The surface this binder covered had two parts: a helix lined with lysine and arginine, and beside it a strand with exposed leucine and valine, entered through a short polar loop. It belonged to our target, a BON domain-containing protein from Burkholderiaceae.

Here is the target sequence: MAGAHAQMAGSDAEPTTAVSGTADKKALKAANRKFQKTVMRSLSQTRGLDASNILVVARGAVVTLAGSVPKAEQVELAVSTARAVSGVSEVRNDLTIRPEGL

And here is the starting minibinder, 93 residues long: SYVEELLEFVIKVDPEASEEEKRKYRTALREMAKSEKSLRMIEEVVRLIRAHYDELVRLGKDYIREFRRDNPKQSPAVVAMALMYFILDEMSN

The predicted pose of the binder on its target:
Amino acid sequence: MAGAHAQMAGSDAEPTTAVSGTADKKALKAANRKFQKTVMRSLSQTRGLDASNILVVARGAVVTLAGSVPKAEQVELAVSTARAVSGVSEVRNDLTIRPEGL
Amino acid sequence: SYVEELLEFVIKVDPEASEEEKRKYRTALREMAKSEKSLRMIEEVVRLIRAHYDELVRLGKDYIREFRRDNPKQSPAVVAMALMYFILDEMSN
Repeated sequence: MAGAHAQMAGSDAEPTTAVSGTADKKALKAANRKFQKTVMRSLSQTRGLDASNILVVARGAVVTLAGSVPKAEQVELAVSTARAVSGVSEVRNDLTIRPEGL
Repeated sequence: SYVEELLEFVIKVDPEASEEEKRKYRTALREMAKSEKSLRMIEEVVRLIRAHYDELVRLGKDYIREFRRDNPKQSPAVVAMALMYFILDEMSN
């Protein structure tokens, strides 16, 4: 006797893919830029972190930190701050250490 | 050179840059060019600028004005990097 089921949740969802295209790509770019601003704001509000030479680049949930910080301990602080922002799944550290700015 | 072409473009799209900021743009781009990875990025950005000059001047002016307004504490080095990433992203498919 077939067990009643447990419903096969989601199995009847037709995976008819919504067509991606130029509009979807433009929306993704705009969302990435908005997310970058959110992460940048969090860095700017973090005590002990000189974010003036940090650029945030977001591609979906992956955030890259580029540029420099004046002290080594600020690298870890920047990465941990970015990782704590809601929606970030990976932080890629591309920061260098420059004891004084250019 | 690619660095000087990019510098000229940065100055073109940031006409309000002071002489000090222009010097800092030059220094930042020259420092970036010492890294092979960053130099390849500069080369790709310059190729895009050559191919889409008028469009990128227009978009770049708007972008830099907004970026500097929203990020007034960011150094010229960061502004130049942001412009490079913007161009790569805008011209990508």

Every structure and every effect on binding was computed, not measured. At the start, the binder's fifth helix lay against the target's strand and reached its basic helix, with support from the fourth helix and the loop between them. Each trial altered the best design so far, which I'll call the working design.

Trial 1 combined E31F, Y85M, E90D and N93W. Binder Tyr85 had rested on target Leu55 and Val57, Glu90 had paired with target Arg33, and Glu31 and Asn93 had only grazed the target. Predicted affinity was lower, and the substitutions were dropped. The variant could not be placed reliably, so I can only suggest that it missed the aromatic ring or the longer acid.

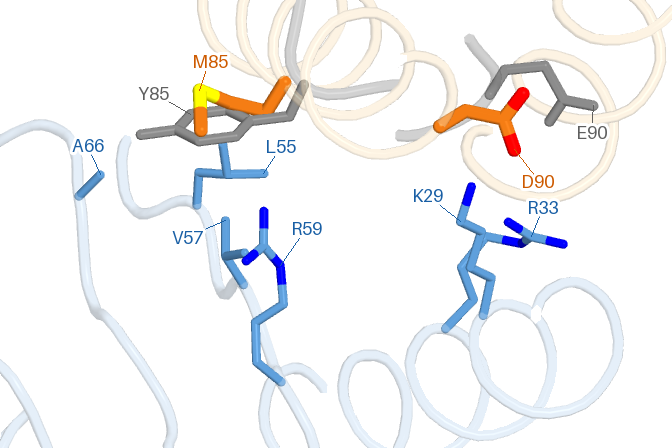
Y85M and E90D near target Arg33, Leu55 and Val57, with old side chains in gray, new ones in orange and target residues in blue. In every panel, a dashed line is a polar contact in that particular model; the text counts only contacts that most of the models share.

Trial 2 made Q74M and S92E, both in binder loops. Gln74 had hydrogen-bonded to the backbone of target Ala51 and touched Ser52, while Ser92 had brushed target Lys25 and Lys29. The pair was predicted to be tolerated, with no clear gain, so the working design stayed. Met74 lay against target Met40, Ala51 and Ser52, and Glu92 formed a salt bridge with target Arg59. Gains and costs may have cancelled.

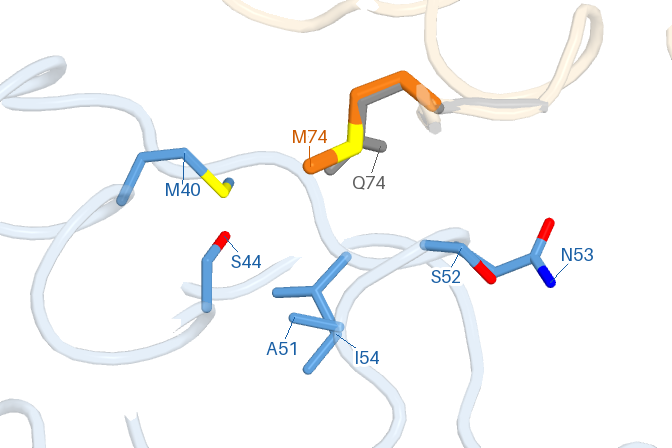
Q74M beside target Met40, Ala51 and Ser52.

Trial 3 was a single substitution, S75D. This loop serine had made a backbone-to-backbone hydrogen bond with target Ser52 and also bonded to target Asn53. The variant was expected to be a weaker binder and was set aside. No dependable binding geometry emerged, but a charged carboxylate may fit poorly where a small hydroxyl met the target's loop.

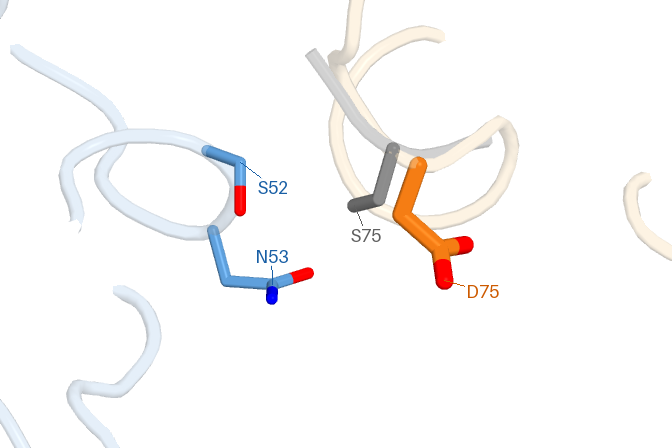
S75D beside target Ser52 and Asn53.

In trial 4 we had Q74S and F86Y, replacing the glutamine that bonded to target Ala51 and a fifth-helix phenylalanine that lay against target Arg33. This was predicted to be advantageous, and both entered the working design. Ser74 only skimmed target Met40 and Ser52, while Tyr86 kept the arginine contact. Perhaps the loop preferred a smaller residue, or the more polar ring suited its charged neighbour.

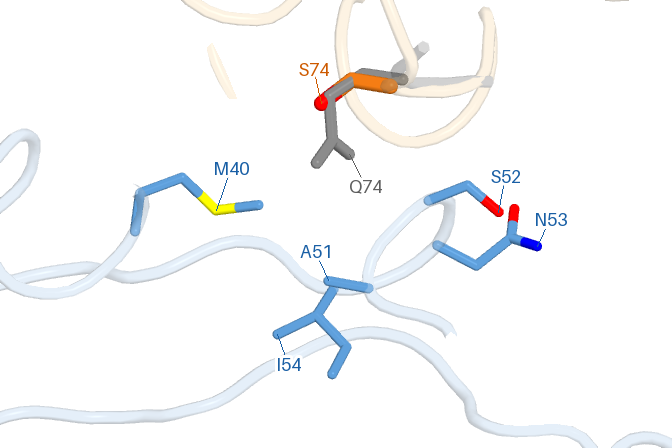
Q74S near target Met40, Ala51 and Ser52.

Trial 5 paired K12L with S92E. Binder Lys12, in the first helix, had no lasting contact with the target, and Ser92 by then had a backbone hydrogen bond with target Lys29. Predicted affinity was higher, and both were carried forward. Leu12 stayed off the interface and Glu92 merely brushed that lysine, so the contacts did not explain the gain. Both substitutions made the binder more negative, which might suit this basic surface.

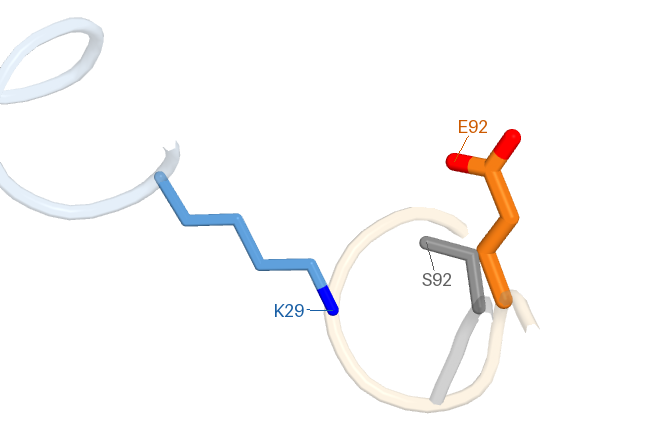
S92E beside target Lys29.

Trial 6 brought N71L, S75A, D89E and E90P. Asn71 had grazed target Met40, and Ser75 had bonded to the target's loop. Asp89 and Glu90 had both formed salt bridges with target Arg33, with Asp89 also holding target Lys29. The set was predicted to be severely damaging and was discarded. The binder shifted: Leu71 met target Met40, Glu89 turned to target Asn32, Ala75 kept only its backbone bond, and Pro90 lost contact. Losing the salt bridges and putting proline in a helix were both plausible causes.

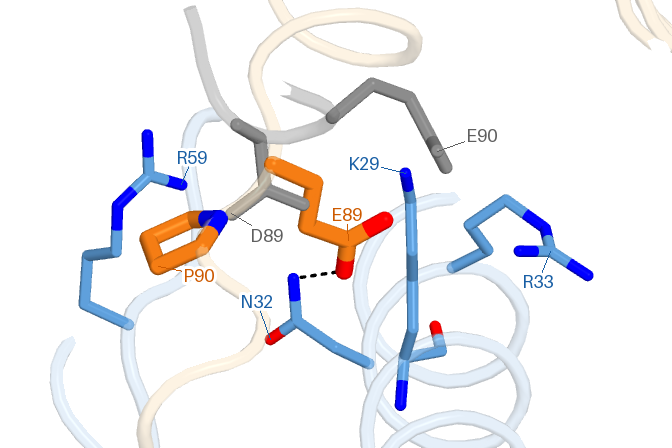
D89E and E90P among target Lys29, Asn32, Arg33 and Arg59.

Trial 7 made K73S and M81Y. Binder Lys73 had just reached target Ser52, whereas Met81, on the fifth helix, had nestled against target Leu55 and Gly67. Predicted affinity was much lower, and neither was kept. Tyr81 still touched the leucine but not the glycine, and binder Phe67 and Ala82 came away from that leucine. A rigid ring may not have fitted where flexible methionine did, though K73S could have contributed.

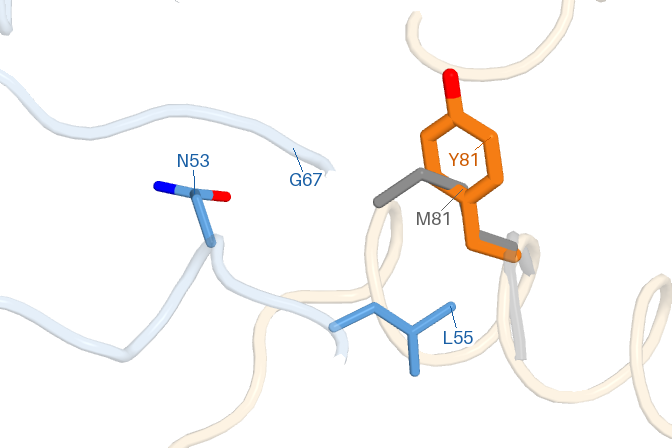
M81Y near target Asn53, Leu55 and Gly67.

Trial 8 placed A82F and D89W on the fifth helix. Ala82 had sat against target Leu55, and Asp89 had engaged target Lys29 and Arg33. The result was expected to be a far weaker binder, so the working design stood. Phe82 still touched the leucine, and Trp89 lay against target Lys29 and Arg59, but the salt bridge was gone, as was a hydrogen bond from binder Ser75 to target Ser52. Added bulk and lost charge could both have mattered.

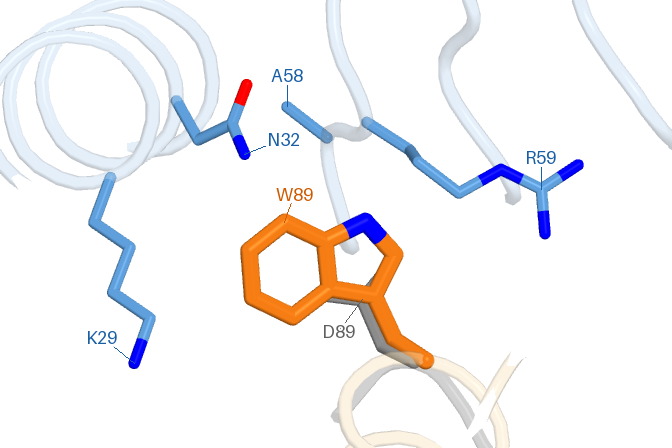
D89W near target Lys29, Asn32 and Arg59, with the old binder laid onto the new pose.

Trial 9 involved S74A and N93D. Binder Ser74 had lightly touched target Met40 and Ser52, and the terminal Asn93 had done the same with target Lys25. These were predicted to be strongly damaging and were left behind. Ala74 still grazed the target serine, and Asp93 the lysine. The contacts offered no explanation for so large a loss, but extra negative charge was evidently no guarantee of a gain.

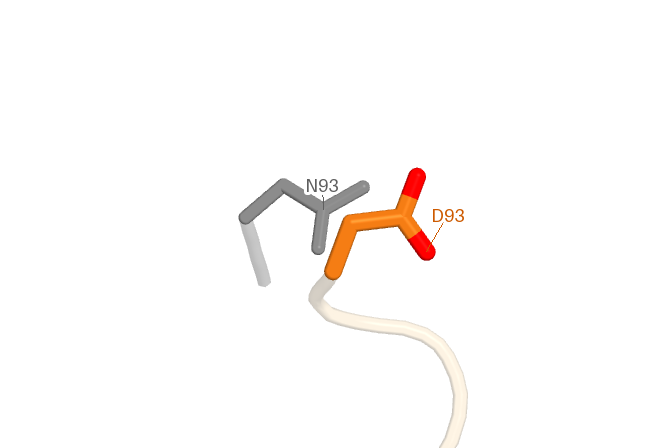
N93D, with no target residue close enough to be drawn.

Trial 10 was P76M alone, at the start of the fifth helix, where the proline had made no steady contact with the target. The variant was expected to be a stronger binder and became the working design. Met76 made no steady contact either. Any benefit was presumably indirect, perhaps through the backbone next to binder Ser75.

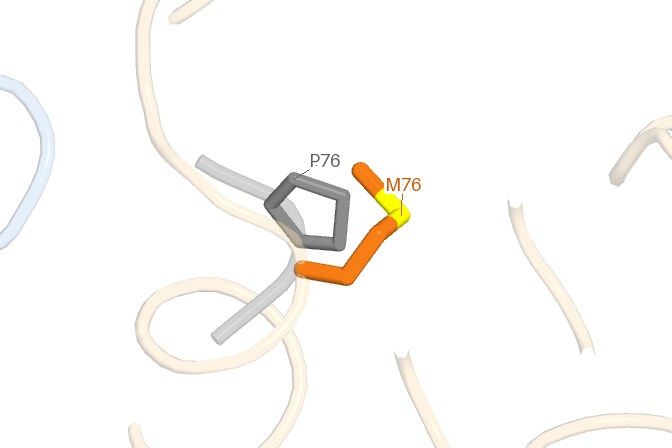
P76M, with no target residue near enough to appear.

Trial 11 made D89Y, replacing the aspartate that touched target Lys29 and formed a salt bridge with target Arg33. Predicted affinity was far lower, and aspartate stayed. Tyr89 preserved the backbone hydrogen bond with the lysine and reached target Val57 and Arg59, but it could not form a salt bridge. Because this substitution came alone, it gave us good reason to infer that charge here was worth more than aromatic contact.

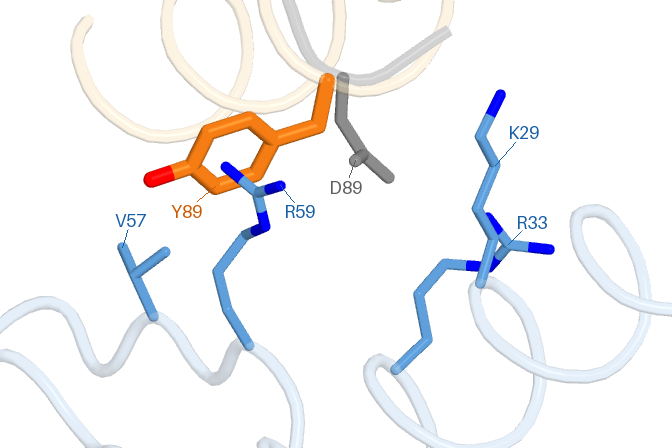
D89Y among target Lys29, Arg33, Val57 and Arg59.

Trial 12 changed neighbouring tyrosines, with Y85W and Y86D. Tyr85 had covered target Leu55 and Val57, and Tyr86 had leaned on target Arg33. The combination was predicted to be highly damaging and was not adopted. Trp85 kept only the leucine, Asp86 formed a salt bridge with the arginine, and binder Glu90 lost a backbone hydrogen bond with target Lys29. Apparently a new charge pair could not make up for the fit of the original rings.

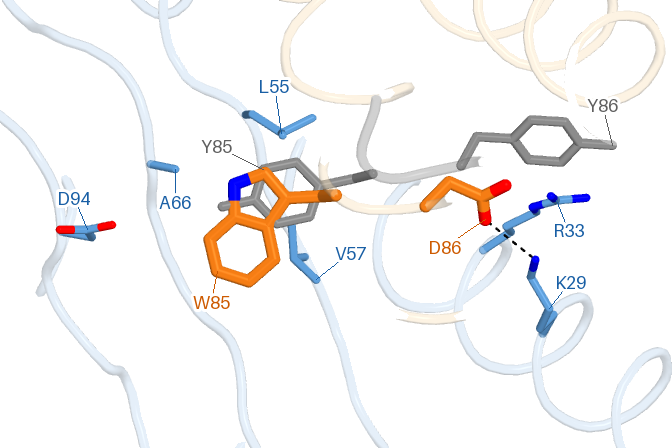
Y85W and Y86D near target Lys29, Arg33, Leu55 and Val57.

Trial 13 combined E8P, P15G, R50E and A82M. Binder Glu8, Pro15 and Arg50 had no regular partners on the target, while Ala82 had touched target Leu55. Together they were predicted to be advantageous, and all four joined the working design. Met82 spanned target Leu55 and Gln36, reaching both strand and helix. Binder Phe67 moved from target Leu55 to Met40, and salt bridges were lost from binder Lys37 to target Asp94 and from binder Asp70 to target Lys37. Methionine's reach was an attractive explanation, although this trial did not isolate it.

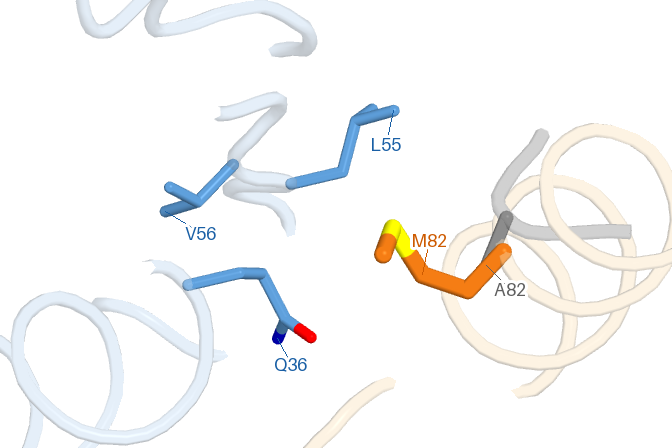
A82M beside target Gln36, Leu55 and Val56.

Trial 14 made S75Y, D89Y, E90N and E92D. Ser75 had bonded to target Ser52 and Asn53. Asp89 now paired with target Arg59 and Glu90 with target Arg33, while Asp89 and Glu92 had backbone hydrogen bonds with target Lys29. A much weaker binder was expected, and the set was dropped. Its position on the target was uncertain, plausibly because the loop serine and the arginines' acidic partners went at once.

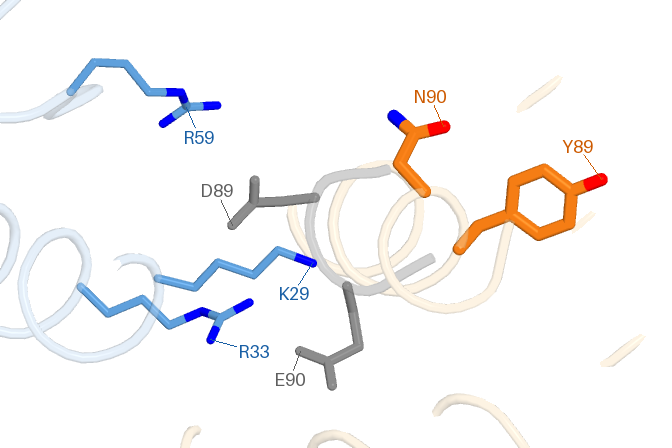
D89Y and E90N near target Lys29, Arg33 and Arg59, with the variant laid onto the earlier design's pose.

Trial 15 was the reversion S74Q, at the serine that skimmed target Met40 and Ser52. Predicted affinity was lower, so serine remained. Gln74 pressed against both residues and regained its hydrogen bond to target Ala51, but binder Met82 lost touch with target Gln36. The longer side chain may have bought local contacts at the expense of the fit elsewhere.

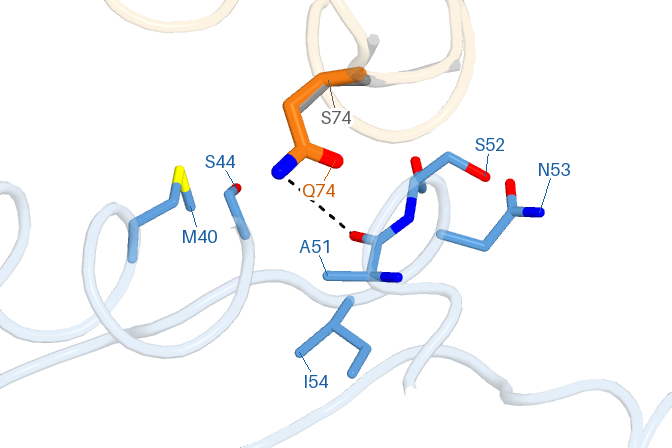
S74Q beside target Met40, Ala51 and Ser52.

Trial 16 brought E36G, S74A, M82A and Y86F. Binder Glu36 had been off the interface and Ser74 at its edge. Met82 had spanned target Gln36 and Leu55, and Tyr86 had rested on target Arg33. This was predicted to be very damaging, and nothing was retained. Ala82 touched only the leucine, Phe86 kept the arginine, and binder Ser75 lost a hydrogen bond to target Ser52. Binder Phe67 and Asp70 returned to their original partners. Lost reach at 82 and a disturbed loop could each have contributed.

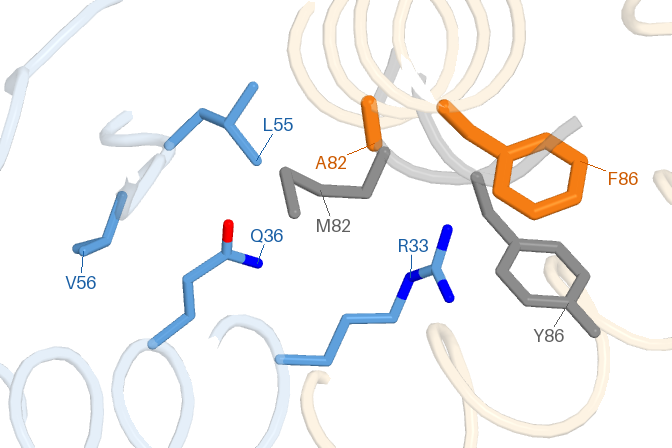
M82A and Y86F near target Arg33, Gln36 and Leu55.

Trial 17 combined F67M, N71I, S74Q and S75I. Binder Phe67 and Asn71 had both lain against target Met40, Ser74 had grazed it, and Ser75 had bonded to target Ser52 and Asn53. Predicted affinity was much lower, leaving the working design unchanged. No trustworthy arrangement of the complex emerged. I would suspect Ser75, since every variant replacing it fared worse, but the other substitutions may have shared the blame.

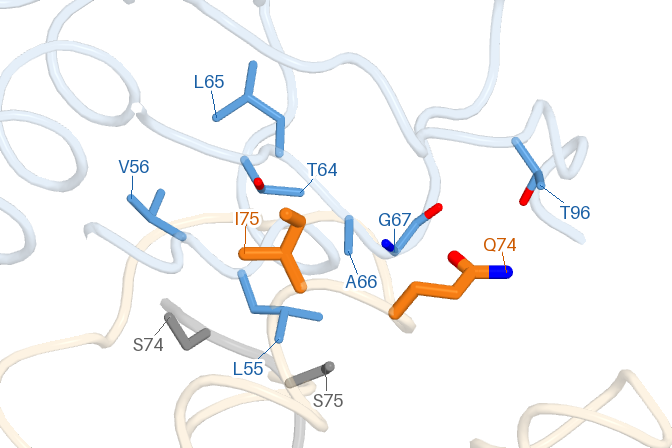
S74Q and S75I with target Leu55, Val56, Ala66 and Gly67, the variant laid onto the earlier design's pose.

The best design overall was therefore the one from trial 13, carrying E8P, K12L, P15G, R50E, Q74S, P76M, A82M, F86Y and S92E. Its predicted affinity was far higher than that of the start, and its interface was modelled with confidence.

Here is its sequence: SYVEELLPFVILVDGEASEEEKRKYRTALREMAKSEKSLRMIEEVVRLIEAHYDELVRLGKDYIREFRRDNPKSSMAVVAMMLMYYILDEMEN

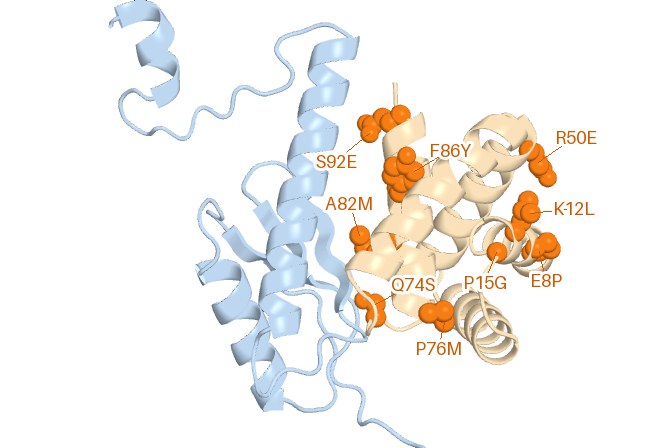
The whole final complex, with the target in pale blue, the binder in pale orange and side chains that differ from the start as orange spheres.

So what did this target want? The predictions favored a hydrophobic helix face, binder Val78, Met81, Met82 and Tyr85, gathered around target Leu55, with flexible methionines at 81 and 82 and an aromatic ring at 86 against target Arg33. They favored acids facing the basic residues: binder Asp89 and Glu90 for target Arg59 and Arg33, and binder Glu66 for target Lys37. In the binder's loop they favored small polar side chains, with Ser74 beside a Ser75 that bonded to target Ser52 and Asn53, while binder Phe67 and Asn71 covered target Met40.

The clearest things to avoid, each tested alone, were aspartate at binder position 75, tyrosine at 89 and glutamine at 74. Bulkier rings at 81, 82 or 85, alanine at 74, aspartate at 86 and replacements of Glu90 were also disfavored, though only in combination with other substitutions.